How does a small protein hold on to a greasy helix and also satisfy the polar, charged surface next to it? That was the problem posed by our target, a periplasmic heavy metal sensor from an Acidobacteriaceae bacterium, and the candidate was a minibinder of 92 residues. All structures and binding effects here were computed, and none was measured.

The target had this sequence: MKTKMLAGLILAAFLGLNVAAQDWYHDREERYHGEGWRSQIFVQVRSDLDHVWSARHASDKERNRLERTKQELTQLQAKLDAGRFDNGTLNDVIDSIRKSANDDRLSPRDRAVLSDDVNRLKDYQDNHNHWKR

The binder started from this one: SLENLAEGFFGGFLDYLKGRFSEEEVREILRLIAEEARRNPEFRRLLKSMMEKYGKEYYRQNYPPDEAEVEALDIERFLEEFLRSVEKEANA

Here is the predicted structure of the unmutated complex.
């Protein structure tokens, strides 16, 4: 009885994790259709970072770096909303996310997500004067 | 590496559980899995066969296509790494 229930739950979870992962990647790609993502770029990147690291065991040092980066993304979003540009903080964020994009503990698919985030952040950096205002 | 694959697969499994159960319930489920795998060889064998099927599918979805690499996966070691993660999280 208990063994069969446990096996059934595990089976459902193994099936579900593959489906849920595909749903997340699809939903992420949909968020970048059109122009609406530009005004929320730092919220989007923070969400990607959360997802990619949500169930991974980061070292204490790496966890501290990731938490700092998420705080900086929140600061950058507030500054974007206020029409301000902070290149120093942006460089810190880009460097930090690039480290994660090169971390072989992450799947190649997750590393590609973070590499795309770096590219979008650099695009903002290069075009901040014309970034949807 | 096999360790990174197992950690990612466990992460997906854990995310599934956290989306449906409370933190306390998740820890209890993980504890029960670890106990049953230790005391019940048939359960461990069943778990291994499920991990082979769905772990290979996870590989195909998250890594560049390489069927030779998929067929070469050390499923016993993959299971051992998965159960290590189960035990670690159950005791967190």
């Amino acid at each position: 009885m208990k063994t069969k229930m446990l096996a059934g739950l595990i089976l459902a979870a193994f099936l579900g994790l593959n489906v849920a992962a595909q749903d997340w990647y699809h939903d992420r790609e949909e968020r970048y259709h059109g122009e609406g993502w530009r005004s929320q770029i730092f919220v989007q990147v923070r969400s990607d970072l959360d997802h990619v690291w949500s169930a991974r065991h980061a070292s204490d040092k790496e966890r501290n770096r990731l938490e700092r980066t998420k705080q900086e993304l929140t600061q950058l979003q507030a500054k974007l909303d206020a029409g301000r540009f902070d290149n120093g903080t942006l460089n810190d964020v880009i460097d930090s996310i690039r480290k994660s994009a090169n971390d072989d503990r992450l799947s190649p698919r997750d590393r590609a997500v973070l590499s795309d985030d770096v590219n979008r952040l650099k695009d903002y950096q290069d075009n901040h004067n014309h970034w949807k205002r | 590496s096999l360790e990174n694959l197992a950690e990612g697969f466990f992460g997906g499994f854990l995310d599934y559980l956290k989306g449906r159960f409370s933190e306390e319930e998740v820890r209890e489920i993980l504890r029960l899995i670890a106990e049953e795998a230790r005391r019940n060889p048939e359960f461990r064998r069943l778990l291994k066969s499920m991990m082979e099927k769905y772990g290979k599918e996870y590989y195909r979805q998250n890594y560049p296509p390489d069927e030779a690499e998929v067929e070469a996966l050390d499923i016993e070691r993959f299971l051992e790494e998965f159960l290590r993660s189960v035990e670690k999280e159950a005791n967190a």

In the starting model, the binder's Phe9, Phe13, Leu47, Met50, Met51, Tyr54 and Phe82 gathered around Phe14 on the target's helix. Earlier along that helix, target Leu9 met the binder's Leu17, Phe21 and Ile29. The binder's first helix and its stretch from Gln61 to Pro64 also reached the target's polar loops. Each round was built on, and compared with, the best design so far, which I'll call the reference.

Round one put phenylalanine in place of both Leu32 and Lys88 of the binder. Once these mutations were introduced, predicted binding became weaker. In the second helix, Leu32 had rested against target Leu6, and the ring reached target Thr3 and Ile10 as well. In the fifth, Phe88 settled against target His57, which the lysine had only grazed. But the binder's Phe13, Tyr16 and Leu17 lost their contacts with target Ile10, Ala12 and Leu9, respectively. Perhaps the added bulk displaced the first helix, though neither mutation was tested alone.

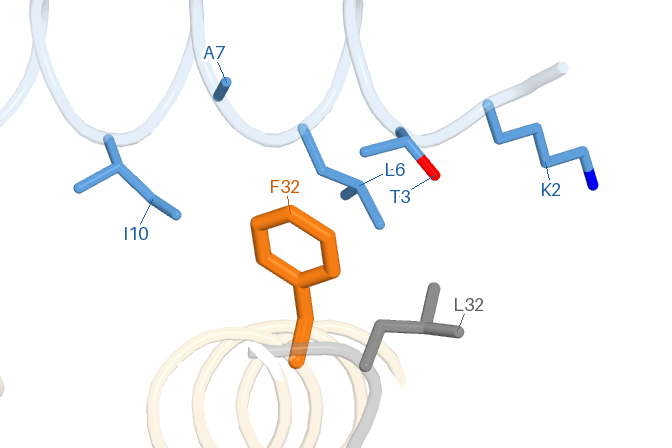
Phenylalanine in place of Leu32, near target Thr3, Leu6 and Ile10, with the old side chain gray, the new one orange and the target's residues blue. The close-ups each come from a single predicted structure, whose polar contacts are dashed; some don't hold up in repeat predictions, and the text doesn't count them.

In round two, the change was leucine in place of Phe9, and the computed verdict was strongly destabilizing for binding. From the first helix, Phe9 had lain against target Phe14 and Leu17. With leucine, the binder could no longer be placed reliably on the target. Leucine is hydrophobic too, so the ring's size and flat face probably mattered.

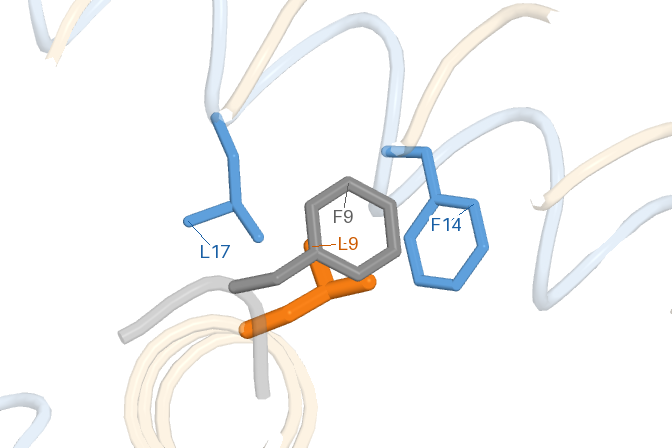
Leucine in place of Phe9, beside target Phe14 and Leu17.

Round three tried tyrosine in place of Leu46 and lysine in place of Leu47, both in the binder's third helix. If these were made, binding was expected to be far poorer. Leu46 had merely brushed target Ala7, whereas Leu47 had sat against target Ile10 and Phe14. No dependable complex emerged. Burying a charge among such side chains is costly, which made lysine my suspect, although the tyrosine may have contributed.

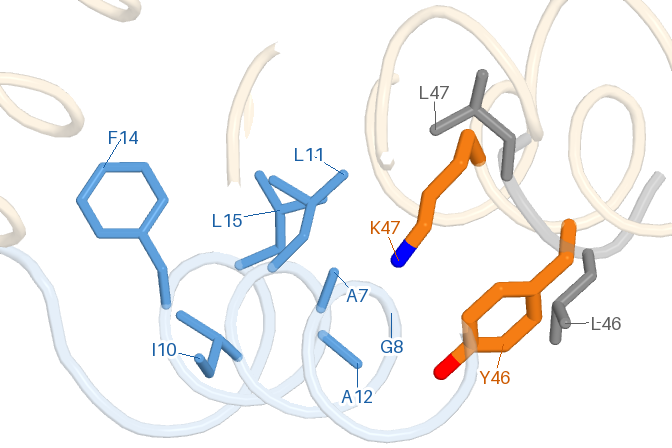
Tyrosine in place of Leu46 and lysine in place of Leu47, with target residues including Ala7, Ile10 and Phe14.

Round four assessed leucine in place of the binder's Gly12, and in the prediction it fell far short of the reference. This first-helix glycine had been just within reach of target Leu17, and the variant had no convincing bound arrangement. A leucine beside a leucine sounds attractive, but there may have been too little room for a branched side chain.

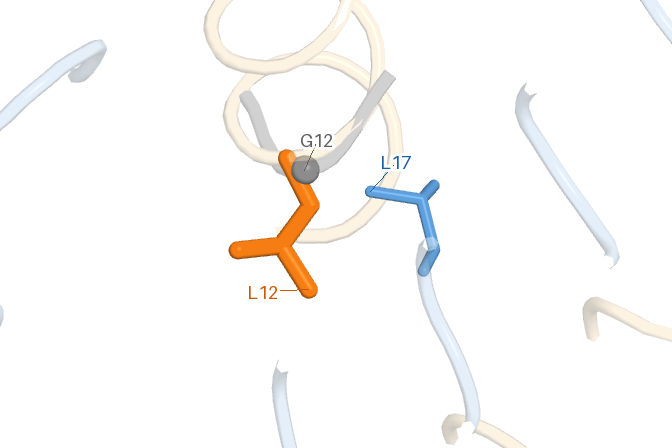
Leucine in place of Gly12, next to target Leu17.

Round five brought isoleucine in place of Leu47 and arginine in place of Tyr63. Against the reference, modelled binding was much worse. Leu47 had covered target Ile10 and Phe14, while Tyr63, in a binder loop, had leaned on target Ser107 and Pro108. The new contacts were too uncertain to read. Isoleucine branches closer to the backbone than leucine, and arginine exchanges a ring for a positive charge near an arginine-rich loop, so either could have been responsible.

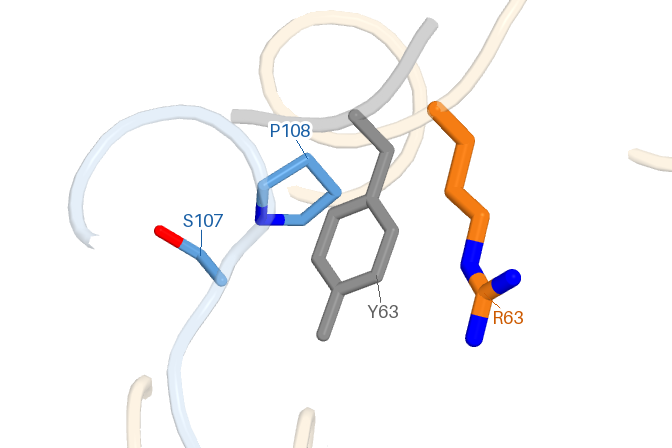
Arginine in place of Tyr63, laid onto the earlier design's pose, with target Ser107 and Pro108.

In round six, once glutamine stood in place of Phe82, the design became a far weaker binder by prediction. Phe82 had reached from the binder's fifth helix to target Phe14, and without it the model settled on no clear placement. A polar amide was presumably a poor fit for this hydrophobic cluster, which may also have supported the binder's own fold.

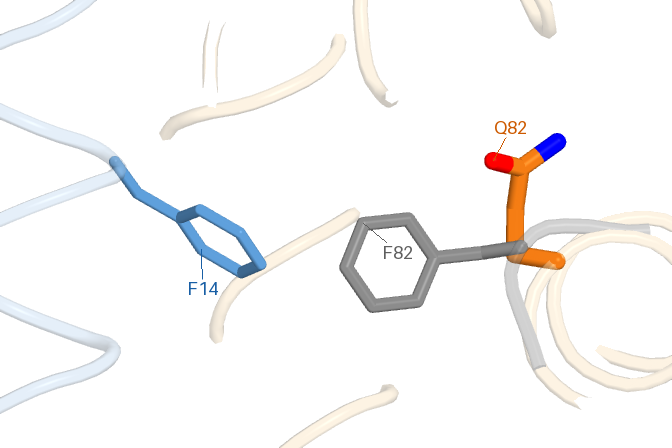
Glutamine in place of Phe82, overlaid on the earlier design's pose, with target Phe14.

Round seven paired leucine in place of Phe13 with tyrosine in place of Asn62. The calculation judged this severely destabilizing for binding. The binder's Phe13 had spanned target Ile10, Ala13 and Phe14, and Asn62, at the end of the third helix, had hydrogen-bonded to target Arg109, backbone to backbone. With no trustworthy structure for the variant, lost packing at one site and crowding at the other both remained plausible. The starting design was still the reference.

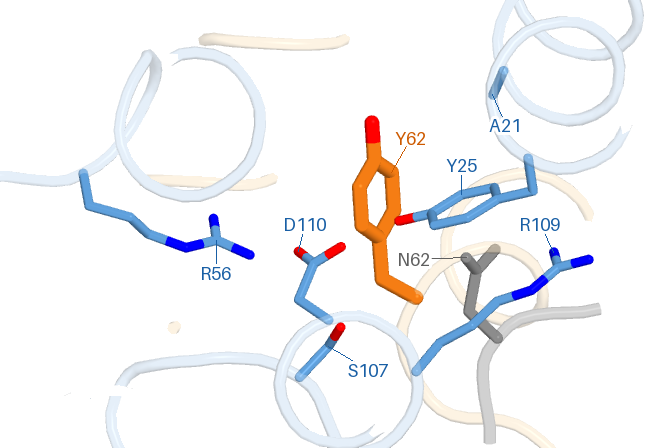
Tyrosine in place of Asn62, among target residues including Tyr25, Ser107 and Arg109.

Round eight put isoleucine in place of Gln61. With that mutation, binding was predicted to be far better. Late in the binder's third helix, the glutamine had touched target Asn18 and Gln22 and hydrogen-bonded to the latter. Isoleucine gave up that bond, kept the packing and a backbone hydrogen bond to target Arg109, and added contact with target Tyr25. The binder's Asn62 also gained a hydrogen bond to Tyr25, while its Pro64 left target Pro108. Nonpolar packing against the tyrosine apparently outweighed the losses. This became the reference.

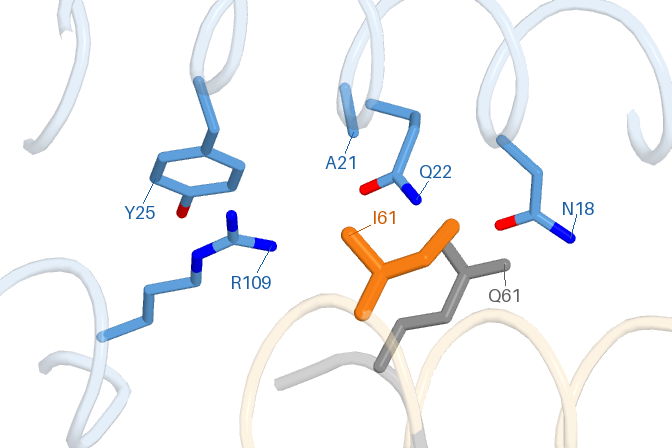
Isoleucine in place of Gln61, with target Asn18, Gln22, Tyr25 and Arg109.

Round nine assessed aspartate in place of the binder's Leu17 and leucine in place of Met51. The modelled variant badly underperformed the reference. The original residues had touched target Leu9 and Phe14, respectively, and the new design found no well-defined position. A carboxylate facing a leucine seemed the likelier culprit, since it would shed water without gaining a partner, but the two effects could not be separated.

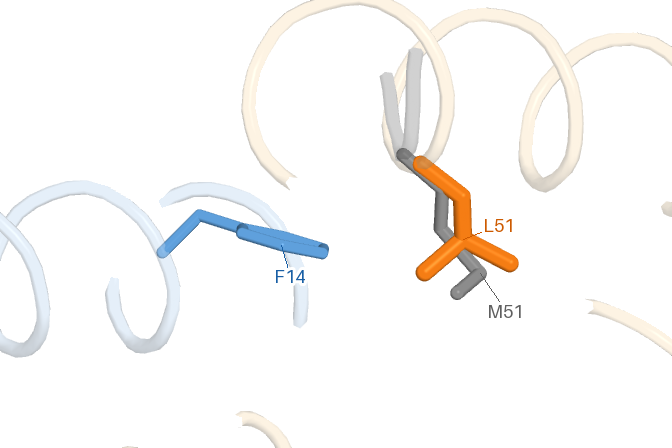
Leucine in place of Met51, beside target Phe14.

Round ten had valine in place of Pro64 and glutamine in place of Glu89. Set against the reference, computed binding was about equivalent. The loop proline had no persistent contact by then, and valine only skimmed target Arg109. In the binder's fifth helix, glutamine lost the glutamate's faint touch on target His57. Both positions looked peripheral, and neither mutation was kept.

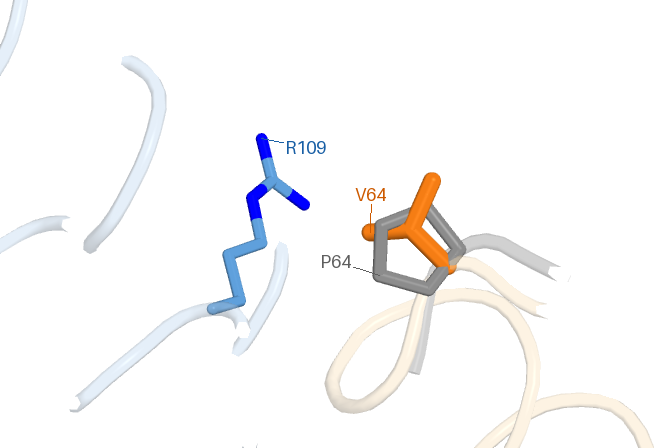
Valine in place of Pro64, near target Arg109.

Round eleven introduced lysine in place of Gly12, and once it was there, predicted affinity fell. Where glycine had hardly touched the target, lysine lay along target Leu17 and hydrogen-bonded to the backbone of target His51. Other contacts appeared too, yet the binder's Asn4, Tyr16 and Tyr58 lost their links to target Arg56, Gly16 and Leu17, respectively. Together with the leucine result, this suggested that a large side chain here disturbed the fit, with flexible lysine the easier to accommodate.

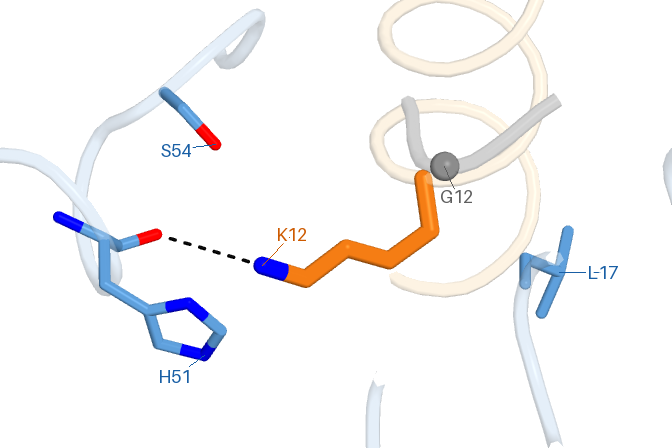
Lysine in place of Gly12, with target Leu17, His51 and Ser54.

For round twelve, the change was isoleucine in place of Phe21, and the predicted effect was destabilizing for binding. From a binder loop, the ring had covered target Leu9, whereas isoleucine made no lasting contact, probably for lack of reach. New contacts from the binder's Tyr58 to target Asn18, and from its Asn62 to target Ser107, did not make up the difference.

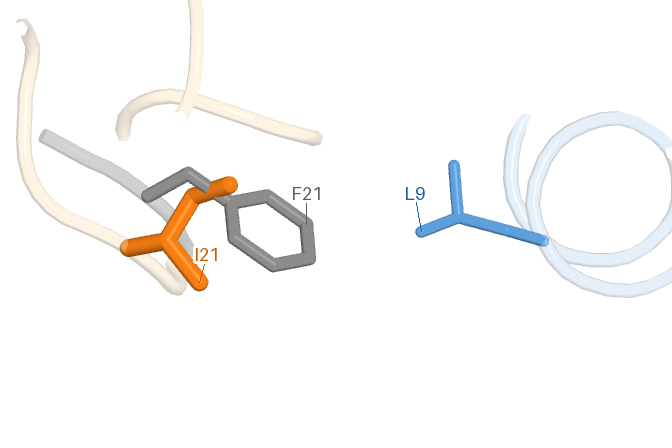
Isoleucine in place of Phe21, with target Leu9.

Round thirteen combined asparagine in place of Asp15 with histidine in place of Tyr54. If both were made, the model said, binding was likely to be better. In the reference, the binder's Asp15 had only brushed target Ser54 and Ala55, while asparagine hydrogen-bonded to that serine's backbone. In the third helix, histidine preserved the tyrosine's packing against target Leu11, Phe14 and Leu15, and its backbone hydrogen bond to target Asn18. The new bond offered one explanation, but the gain belonged to the pair. Both joined Ile61 in the new reference.

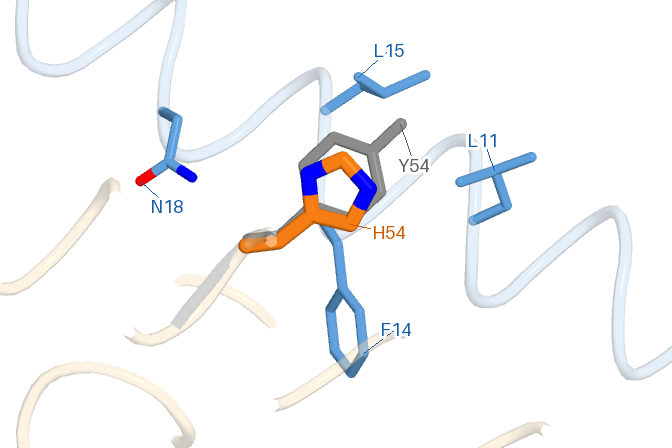
Histidine in place of Tyr54, with target Leu11, Phe14, Leu15 and Asn18.

Round fourteen assessed aspartate in place of Tyr58, and the binder was predicted to underperform the reference. This third-helix tyrosine had rested on target Leu17, but aspartate managed only a glancing contact with target Asn18. Although some neighbours gained contacts, the binder's Glu7 lost its salt bridge to target Arg56, and its Tyr16 left target Ala12 and Gly16. A short, charged side chain seemed unable to replace the ring's cover of the leucine.

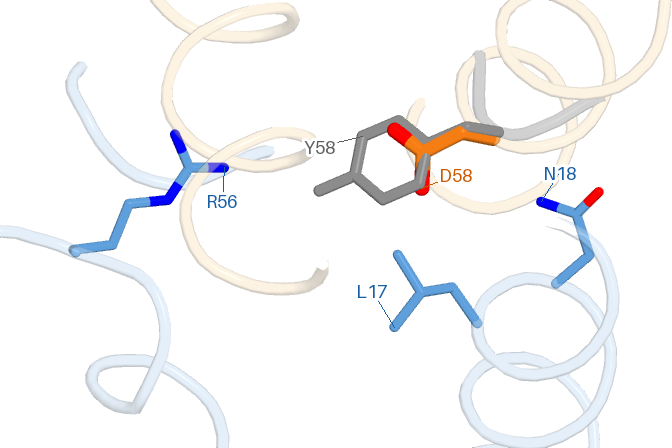
Aspartate in place of Tyr58, with target Leu17, Asn18 and Arg56.

Round fifteen used lysine in place of Met50. Compared with the reference, predicted binding came out much the same. From the third helix, methionine had contacted target Ile10, Leu11 and Phe14. Lysine kept Leu11 and Phe14, and the binder's Tyr63 gained a hydrogen bond to target Arg56. Lysine's hydrocarbon stem may have stood in for methionine while its charge reached water. The reference kept its methionine.

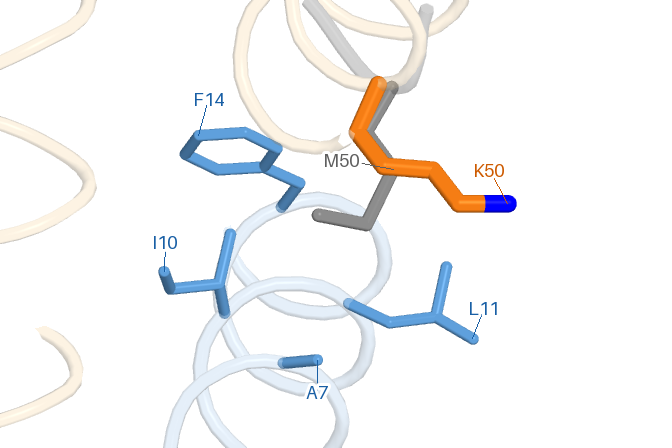
Lysine in place of Met50, with target Ala7, Ile10, Leu11 and Phe14.

Round sixteen put valine in place of Met51 and tyrosine in place of His54. Once these were introduced, modelled binding was neither tighter nor weaker. Valine still touched target Phe14, and tyrosine made the same contacts as histidine. That hinted that Asn15 had mattered more in round thirteen, although the accompanying valine prevented a clean test. Neither mutation was carried forward.

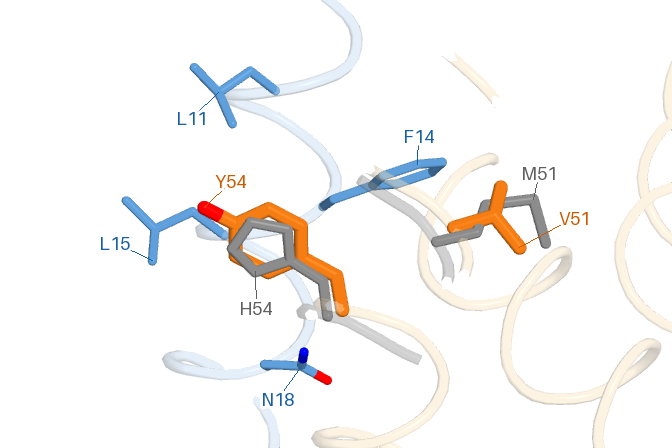
Tyrosine in place of His54 and valine in place of Met51, with target Leu11, Phe14, Leu15 and Asn18.

In round seventeen, the changes were leucine in place of Tyr16 and tyrosine in place of Asn40, and the computed verdict was neutral. The first-helix tyrosine had lain over target Ala12, Ala13 and Gly16. Leucine traded Ala12 for target Leu17, apparently a fair exchange of nonpolar surface. In a binder loop, Asn40 had scarcely touched target Thr3, and its replacement found no regular partner. The reference stood.

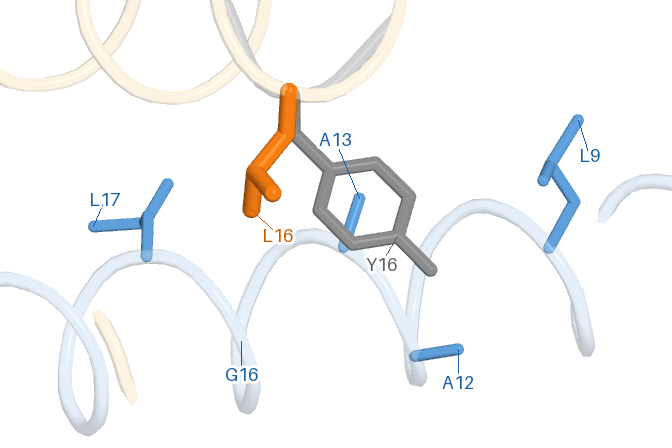
Leucine in place of Tyr16, with target Ala12, Ala13, Gly16 and Leu17.

The best design overall was therefore the one from round thirteen, with isoleucine in place of Gln61, asparagine in place of Asp15 and histidine in place of Tyr54. It was predicted to bind far better than the start, and its interface was modelled with confidence.

This was its sequence: SLENLAEGFFGGFLNYLKGRFSEEEVREILRLIAEEARRNPEFRRLLKSMMEKHGKEYYRINYPPDEAEVEALDIERFLEEFLRSVEKEANA

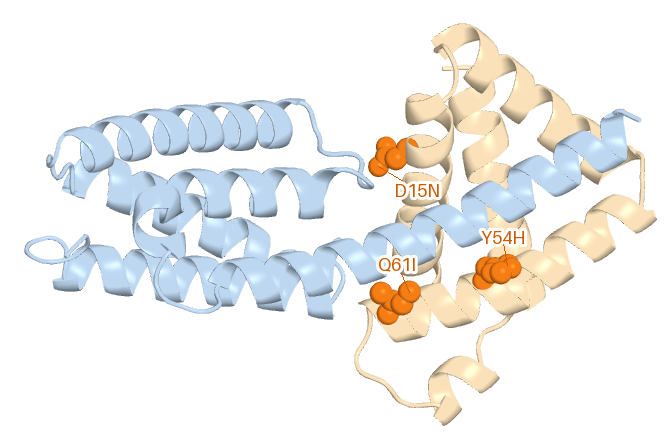
The whole final complex, with the target pale blue, the binder pale orange and the side chains that differ from the start as orange spheres.

So what did this target want from a binder? The predictions favored a close-fitting hydrophobic groove around its helix. The binder's Phe9, Phe13, Leu47 and Phe82 enclosed target Phe14, its Leu17 and Phe21 covered target Leu9, and its Tyr58 covered target Leu17. Single mutations supported keeping the rings at binder positions 9, 21, 58 and 82, while the evidence for 13, 17 and 47 came only from pairs. Toward the polar edge, the predictions favored nonpolar isoleucine at 61, against target Tyr25, and a hydrogen-bonding asparagine at 15, accompanied by a ring at 54.

Binder positions 16, 50 and 51 appeared more forgiving, provided the replacement still offered nonpolar contact. What the predictions argued against was a large side chain at Gly12, smaller or polar substitutes for the key rings and, less certainly, charge at binder positions 17 and 47 or extra bulk that won new contacts at the expense of existing ones along the target's helix.